The surface this nanobody covers has three parts: a β-strand with exposed backbone and two neighboring aromatic residues, a helix lying beside it, and loops that place acidic side chains at the rim. It belongs to an Lrp/AsnC ligand binding domain-containing protein from an unclassified Halomonas.

The target sequence is: MITIFVEVRADKTHAADLEALKARFSGPEIQQCYYVTGEADFMLVLLVPSMRRFQAICDALFHENPNVKWFRTLVALDRVKTSQEALPA

The starting nanobody is: QVQLVESGGGLVQAGGSLRLSCAASGRTFELHLVGWFRQAQGKEREFVATIRLFSGTTYYTNSVKGRFTISRDDATNTVYLQMNSLKPEDTAIYYCAAGTRGPTNGLDRASFYDYWGQGTQVTVSS

Co-folded model of the target and the binder:
């Protein structure tokens, strides 16, 4: 399994357009989706069995999406730490 | 970081063919686009062709459509530009360019290409 981080830039950022985009990010390979600061609007965390499967997903989620201006991928080379622990108060 | 090295340029007579190569090295798995731009003497750099690395989809400027073919070899991280039926107006420095973003539109915009090669001269004599 390969972990891939995907930055997504929306073309239209009105609330209704963003909600429609969030709804499209719901496939089983999408582990997490965050609305973020910076150049991109969303950060997705995908878990895929191969780069070939990721390629197939890119068409459906990004290339064919009318509200995706661009996306960018970062492939995880190593899982240095993956924790779900809450930080102490 | 990504490094791009072009090769295959040269002098050819009109009607002839050349194949340009762009060998990519470094963090190439982050690349979404690899394409070619060209700049003739005294003119602005113009888009020629690009390929989406994940889907294999190709795009060409109108003046080269049907004559030029962009392709890739994933095993060697190399992108090729096969240039057939060359014309004197194809004379230019050809630059390989690569981008880390996958735009849905505007694949011909240089701003989507983060890395650039040194360029290779193509000269088409009449």
């Amino acid at each position: 399994m390969i972990t891939i981080f995907v930055e997504v830039r929306a073309d239209k950022t009105h609330a209704a357009d963003l909600e429609a985009l969030k709804a499209r990010f719901s496939g089983p390979e999408i582990q997490q989706c965050y609305y973020v600061t910076g150049e991109a609007d969303f950060m997705l965390v995908l878990l895929v069995p191969s780069m070939r499967r990721f390629q197939a997903i890119c068409d459906a989620l990004f290339h064919e999406n009318p509200n995706v201006k661009w996306f960018r991928t970062l492939v995880a080379l190593d899982r240095v730490k993956t924790s779900q622990e809450a930080l102490p108060a | 970081q990504v490094q791009l090295v072009e090769s295959g340029g040269g002098l050819v007579q009109a009607g002839g063919s050349l194949r340009l190569s762009c060998a990519a090295s470094g963090r190439t798995f982050e690349l979404h686009l690899v394409g070619w731009f060209r700049q003739a003497q005294g003119k602005e750099r113009e888009f020629v062709a690009t390929i989406r690395l994940f889907s294999g989809t190709t795009y060409y400027t109108n003046s080269v459509k049907g004559r030029f073919t962009i392709s890739r070899d994933d095993a060697t991280n190399t992108v090729y530009l096969q240039m057939n039926s060359l014309k004197p107006e194809d004379t230019a420095i050809y630059y390989c360019a690569a981008g880390t973003r996958g735009p849905t539109n505007g694949l011909d915009r240089a701003s989507f290409y983060d890395y650039w090669g040194q360029g290779t001269q193509v000269t088409v004599s009449s």

Residues are numbered sequentially along each chain, with no antibody numbering scheme. At the outset, the binder's CDR3 loop runs along the target strand at Lys69, Trp70, Phe71 and Arg72. CDR2 rests against the helix between Met51 and His63, and CDR1 reaches the target near Thr73.

Each candidate makes one or more swaps in the working design, meaning the best sequence so far. Every structure here is computed, and every gain, loss or tie is an estimate rather than a measurement.

The first candidate is Phe54→Met + Asn105→Arg, and predicted affinity rises. In CDR2, Met54 still lies against the target's own Phe54, along with Gln55 and Cys58, but gives up contact with Met51 and a hydrogen bond to Gln55. In CDR3, where Asn105 had no steady partner, arginine forms a salt bridge with target Asp11 and hydrogen bonds to the backbone of Pro66 and Val68. These new bonds are a plausible source of the gain, though the swaps are not tested separately. Both carry forward.

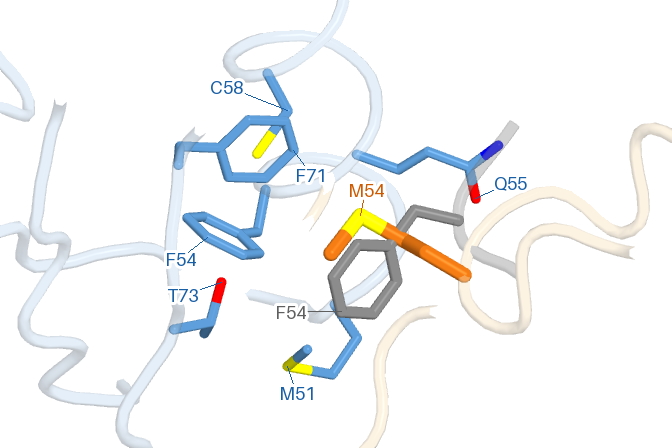
Binder Phe54→Met, with the old side chain gray, the new one orange, and target residues including Met51, Phe54, Gln55 and Cys58 blue. The close-ups each come from a single predicted structure, whose polar contacts are dashed; the text follows the consensus of the predictions, so the two can differ.

Ser55→Ile + Thr100→Ser is predicted to destabilize the complex. Isoleucine turns a glancing CDR2 contact with target Gln55 into closer packing, and serine preserves the CDR3 hydrogen bond to target Arg72. Nothing in these contacts explains the loss, and neither swap is kept.

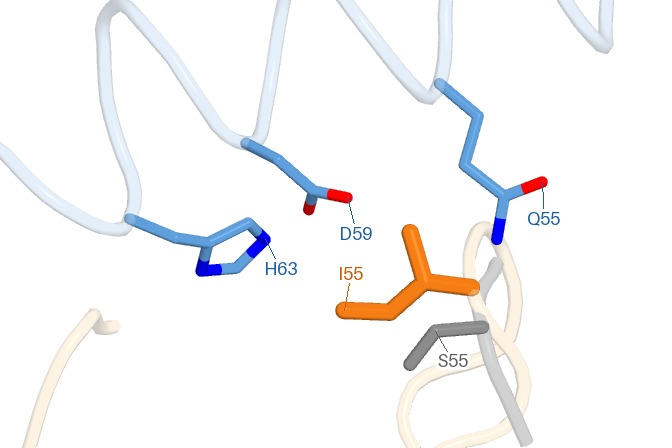
Binder Ser55→Ile beside target Gln55, Asp59 and His63.

With Arg101→Val + Gly102→Ile, predicted affinity rises sharply. Valine still rests on target Trp70 and Arg72, shedding both a salt bridge to Glu39 and a positive charge close to Arg72. Isoleucine keeps glycine's backbone hydrogen bond to target Phe71 and adds side-chain packing against that residue, which binder Thr104 now touches too. Better coverage of Phe71 may outweigh the losses, which include binder His32's hydrogen bond to target Thr73 and binder Met54's contact with target Gln55. The pair joins the working design.

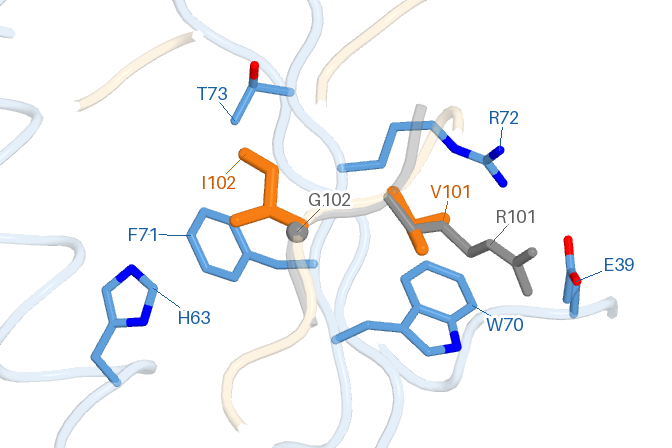
Binder Arg101→Val + Gly102→Ile with target Glu39, Trp70, Phe71 and Arg72.

Next comes Thr100→Val + Pro103→Leu + Arg105→Leu, for which predicted affinity falls steeply. No reliable bound arrangement emerges, so the new contacts are unknown. Valine and leucine cannot make the side-chain bonds that tied binder positions 100 and 105 to target Arg72 and Asp11, and removing proline may change the loop's shape. Any of these could contribute, and the working design stands.

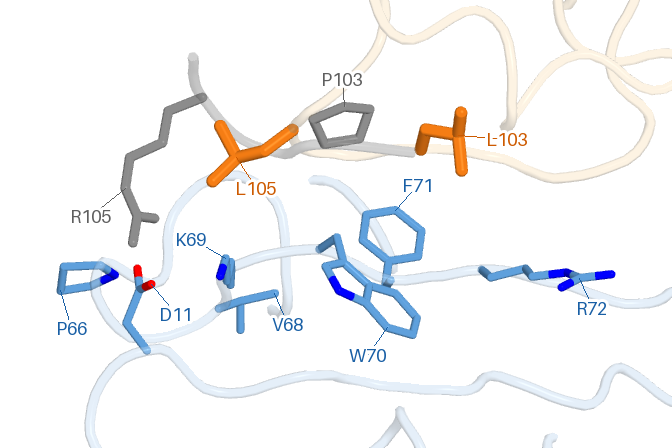
Binder Pro103→Leu + Arg105→Leu near target Asp11, Pro66, Val68, Lys69 and Trp70.

His32→Tyr + Val101→Arg + Thr104→Val is predicted to stabilize the complex. In CDR1, tyrosine hydrogen-bonds to target Thr73, which histidine had been only brushing. Arg101 recovers its salt bridge to target Glu39. Val104 loses threonine's side-chain hydrogen bonds and its contact with target Phe62, but keeps the backbone bond to Lys69 and nestles among His63, Val68, Lys69 and Phe71. The credit cannot be divided here, and all three swaps are adopted.

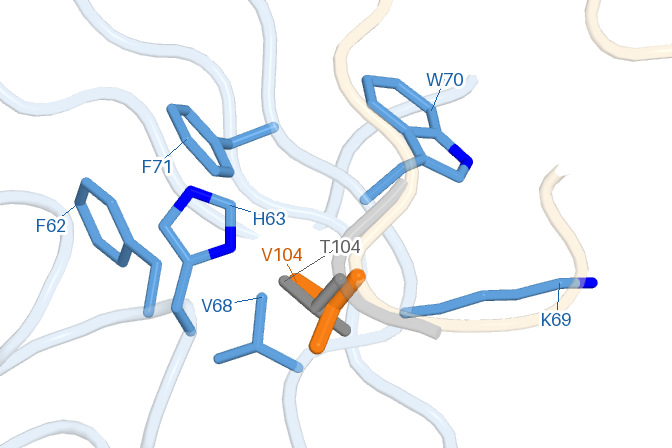
Binder Thr104→Val among target Phe62, His63, Val68, Lys69 and Phe71.

For Arg101→Asp + Phe112→Met, predicted affinity falls a long way, and the binder cannot be placed with confidence. Aspartate puts a negative charge where arginine paired with target Glu39, so repulsion is a reasonable suspicion. Methionine also removes the CDR3 ring that lay against target Lys69 and Trp70. The candidate is dropped.

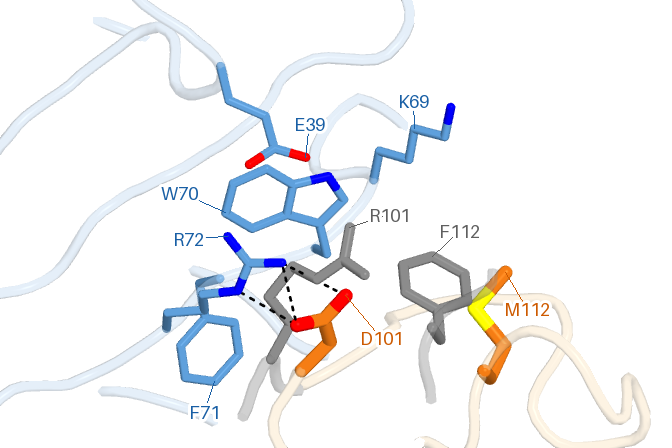
Binder Arg101→Asp + Phe112→Met with target Glu39, Lys69, Trp70 and Arg72.

Met54→Leu + Arg101→Tyr + Phe112→Met is predicted to destabilize the complex severely, again leaving no trustworthy structure. Tyrosine cannot replace the salt bridge to target Glu39, and leucine presents a branched shape to the helix. Phe112→Met is shared with the previous candidate, but so is the removal of binder Arg101, which leaves the cause open. None of the swaps is retained.

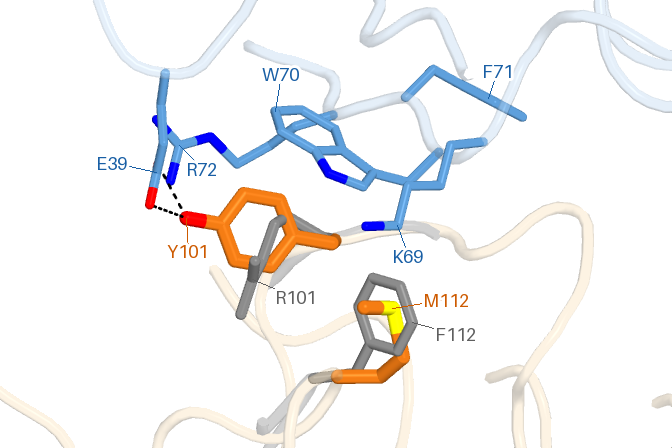
Binder Arg101→Tyr + Phe112→Met with target Glu39, Lys69, Trp70 and Arg72.

On the single swap Ile102→Thr, predicted affinity rises. Threonine is smaller and more polar than isoleucine but also branches next to the backbone, and it keeps both the backbone bond and the packing with target Phe71. The differences appear elsewhere: binder Val104 now reaches target Phe62, and binder Tyr32 trades its hydrogen bond to target Thr73 for packing. Threonine may let the loop settle more snugly. It enters the working design.

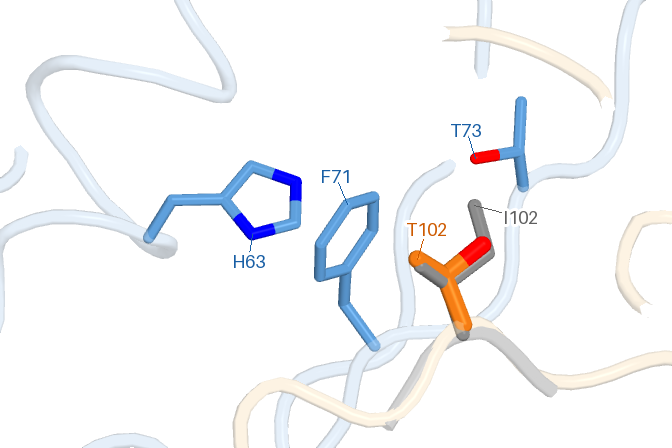
Binder Ile102→Thr next to target His63, Phe71 and Thr73.

Val104→Thr + Arg109→Ile leaves predicted affinity about level. Threonine, nearly valine's twin in shape, touches the same residues and adds hydrogen bonds to the backbone of target Val68 and Lys69. Isoleucine removes a CDR3 positive charge near Lys69 and finds no steady contact of its own. The cost of taking a hydroxyl out of water may offset the new bonds, or the two swaps may cancel. The working design is unchanged.

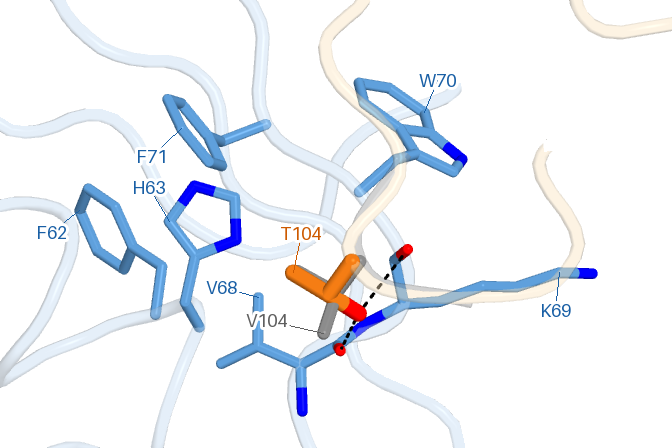
Binder Val104→Thr among target Phe62, His63, Val68, Lys69 and Phe71.

With Tyr32→His + Thr102→Gly + Val104→Pro, predicted affinity falls sharply. Histidine makes hydrogen bonds to target Thr73 and touches Phe71, but glycine has no side chain to lay on that ring. Proline lacks a backbone NH, and position 104 loses its bond to target Lys69 along with packing on Phe62, Lys69 and Phe71. The CDR3 losses probably dominate, and the candidate is set aside.

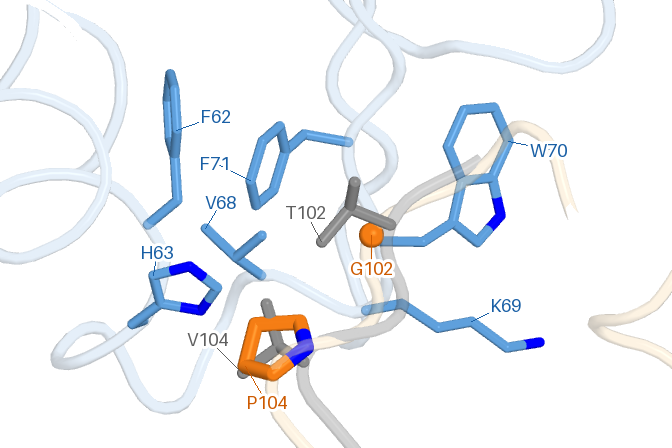
Binder Thr102→Gly + Val104→Pro with target Phe62, His63, Val68, Lys69 and Phe71.

Thr102→Gly alone is predicted to destabilize the complex greatly. The backbone bond to target Phe71 survives, but the side-chain packing disappears, and binder Val104 loses touch with target Phe62. Because this swap stands alone, it shows that the side chain at 102 matters to the prediction, perhaps by covering Phe71 and restraining a loop that glycine leaves flexible. Threonine stays.

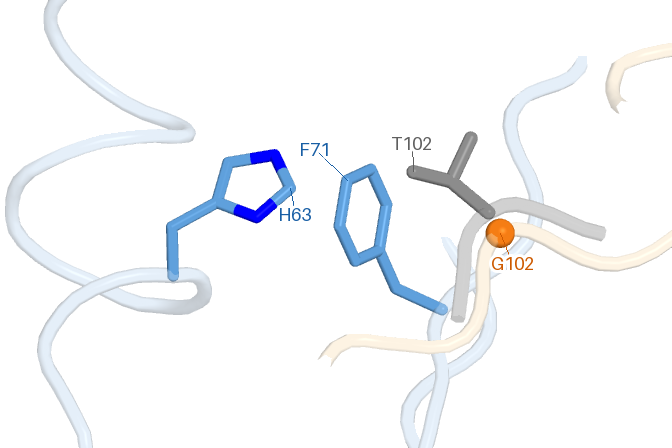
Binder Thr102→Gly beside target His63 and Phe71.

The next candidate, Val104→Asn + Phe112→Leu, brings a large fall in predicted affinity. Asparagine gains hydrogen bonds to target His63 and the backbone of Phe62 and Val68, yet surrenders packing on Phe62, Lys69 and Phe71. Leucine only grazes target Trp70, where phenylalanine rested against it. Extra polar bonds apparently do not repay the packing lost at these two sites, and both swaps are discarded.

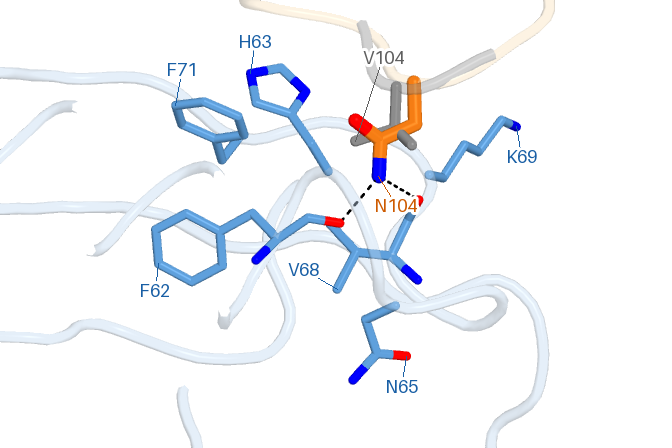
Binder Val104→Asn among target Phe62, His63, Asn65, Val68 and Phe71.

Tyr32→Asn + Val104→Ala is predicted to destabilize the complex strongly. Asparagine both touches and hydrogen-bonds to target Thr73. Alanine keeps the backbone bond to target Lys69 and adds one to His63, but its lone methyl group packs only against Val68. An underfilled pocket is the likelier explanation, although the CDR1 swap may contribute. The working design keeps Tyr32 and Val104.

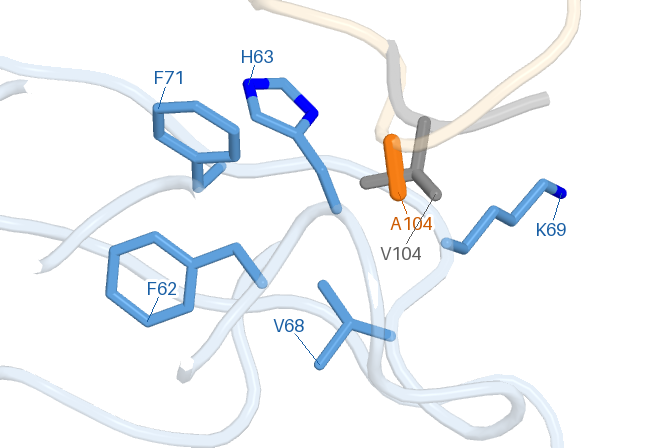
Binder Val104→Ala among target Phe62, His63, Val68, Lys69 and Phe71.

Under Thr100→Val + Thr102→Ala, predicted affinity falls by a wide margin. Valine lies against target Arg72 but lacks the hydroxyl that bonded to it. Alanine retains both kinds of contact with target Phe71, while binder Met54 loses that ring and binder Val104 loses target Phe62. The missing hydrogen bond, a looser fit or both could be responsible. Both threonines remain.

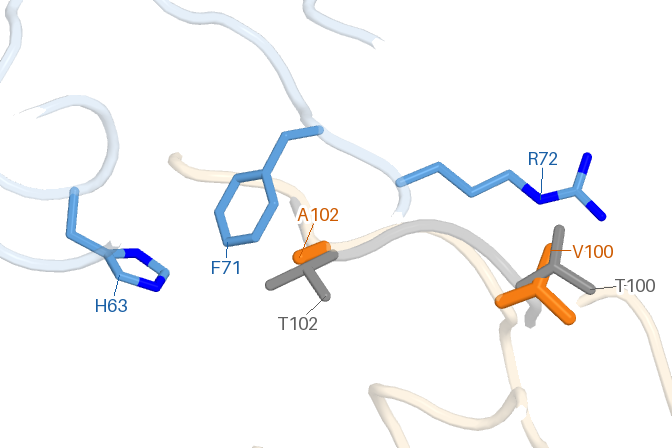
Binder Thr100→Val + Thr102→Ala with target His63, Phe71 and Arg72.

Arg101→Val is now tried by itself, and predicted affinity falls. Packing on target Trp70 and Arg72 persists, but the salt bridge to Glu39 is gone. That bridge seems worth more than any repulsion from Arg72, so arginine is kept. The result also suggests that the earlier gain from Arg101→Val + Gly102→Ile came from position 102, though the surrounding sequence has since changed.

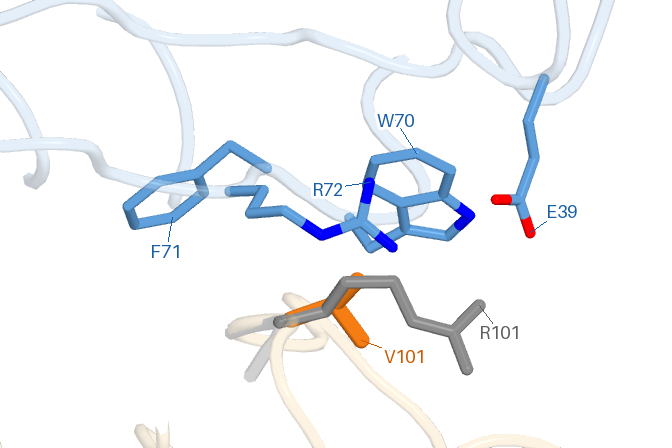
Binder Arg101→Val with target Glu39, Trp70, Phe71 and Arg72.

Arg101→Val + Thr102→Val + Arg105→Tyr is predicted to destabilize the complex heavily. Val102 makes the same contacts with target Phe71 as threonine. Tyr105 hydrogen-bonds to target Asp11 and lies against it and Lys69, but lacks arginine's charge and its bonds to the backbone of Pro66 and Val68. With Arg101 also removed, both salt bridges vanish, which plausibly accounts for much of the drop. The candidate goes no further.

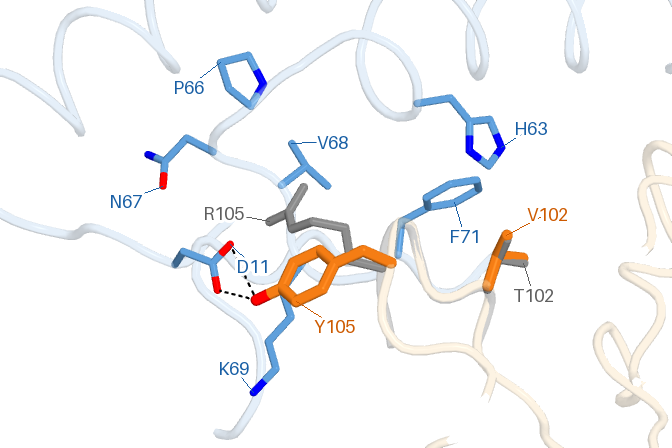
Binder Thr102→Val + Arg105→Tyr with target Asp11, Pro66, Val68, Lys69 and Phe71.

Met54→Trp + Thr102→Tyr introduces two aromatic side chains, and predicted affinity falls steeply. Tryptophan exchanges target Cys58 for Gln55, while tyrosine preserves the contacts with target Phe71. Nearby, binder Arg52 stops packing against target His63, and binder Val104 against target Phe62. Both new rings touch Phe71, so their bulk may push neighbors out of place. Neither is adopted.

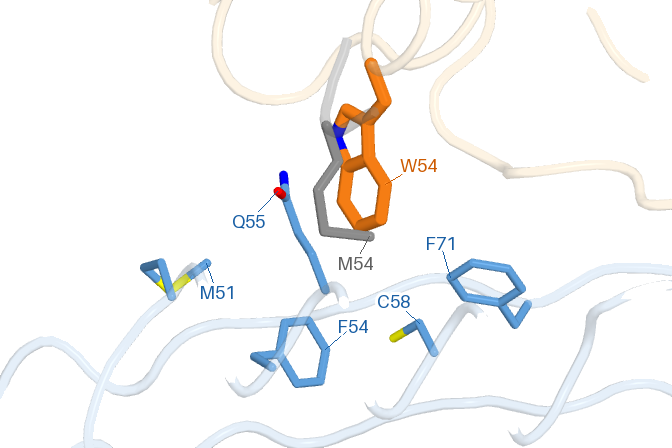
Binder Met54→Trp beside target Met51, Phe54, Gln55, Cys58 and Phe71.

Phe29→Met + Pro103→Thr + Val104→Gly is predicted to destabilize the complex severely, and no dependable binding geometry is found. In the working design, Phe29 of CDR1 has no steady target contact and Pro103 only skims the surface, whereas Val104 fills a pocket. Emptying that pocket while loosening the loop is a reasonable guess at the cause. All three swaps are rejected.

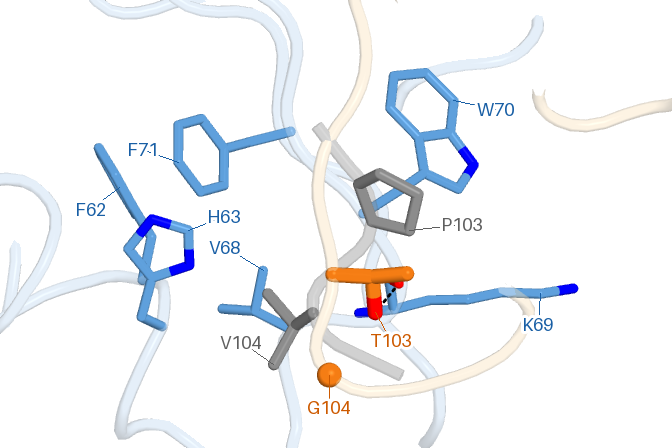
Binder Pro103→Thr + Val104→Gly near target Phe62, His63, Val68, Lys69 and Trp70.

With Phe29→Tyr + Thr102→Asn + Arg105→Met, predicted affinity falls sharply. Tyr29 finds no steady partner. Asn102 keeps the contacts with target Phe71, but binder Val104 loses both that ring and target Phe62. Uncharged Met105 merely brushes target Lys69, giving up the Asp11 salt bridge and the bonds to Pro66 and Val68. Either set of losses could matter, and the working design stays as it is.

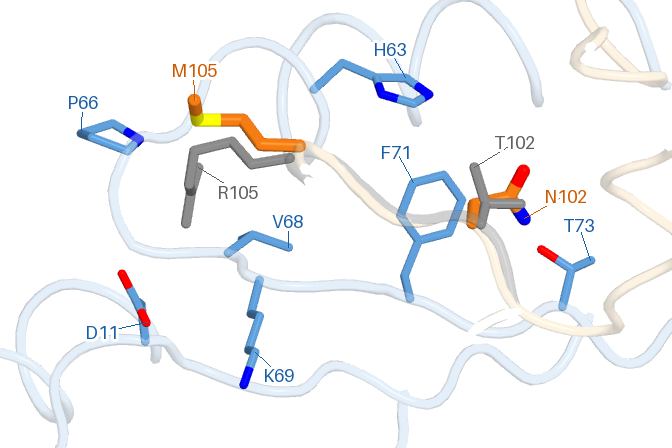
Binder Thr102→Asn + Arg105→Met with target Asp11, Pro66, Val68, Lys69 and Phe71.

The best design overall is the one reached with Ile102→Thr. It differs from the start by His32→Tyr + Phe54→Met + Gly102→Thr + Thr104→Val + Asn105→Arg, with much higher predicted affinity and a confidently modelled interface.

Its sequence is: QVQLVESGGGLVQAGGSLRLSCAASGRTFELYLVGWFRQAQGKEREFVATIRLMSGTTYYTNSVKGRFTISRDDATNTVYLQMNSLKPEDTAIYYCAAGTRTPVRGLDRASFYDYWGQGTQVTVSS

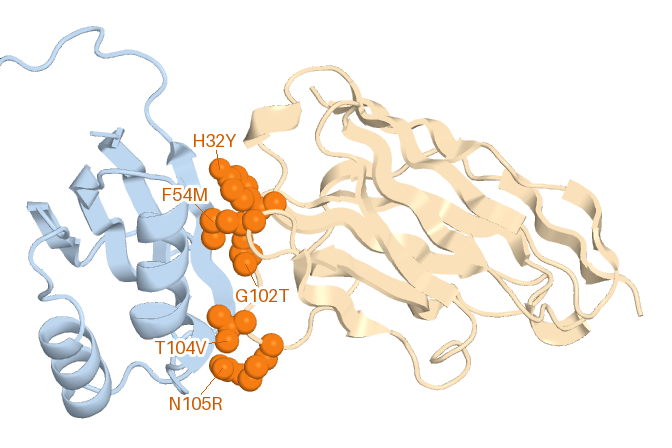
The whole final complex, with the target pale blue, the binder pale orange and the side chains that differ from the start as orange spheres.

Against this target, the predictions favor a CDR3 that pairs its backbone with the strand at Lys69 and Phe71 and fills the adjoining space with compact side chains. At binder position 102, threonine beats isoleucine and far outperforms glycine in direct comparisons. At 104, valine suits the pocket formed by target Phe62, His63, Val68, Lys69 and Phe71, and the similarly shaped threonine appears tolerable. Many of the large predicted losses coincide with this position slipping off Phe62.

Around that core, the predictions favor arginines at binder positions 101 and 105, reaching target Glu39 and Asp11, although only Arg101 is tested alone. The supporting positions are judged only from combined swaps: binder Met54 against the helix and target Phe71, Tyr32 on target Thr73, Thr100 bonded to target Arg72, and Phe112 on target Trp70.

The changes to avoid, by these estimates, are glycine at binder position 102 and the loss of either salt bridge. Candidates that shrink position 104, put proline or asparagine there, replace Pro103 or Phe112, or set large rings at both 54 and 102 also fare poorly, though always with other swaps in play. Added hydrogen bonds do not rescue a candidate that gives up close packing around target Phe62 and Phe71.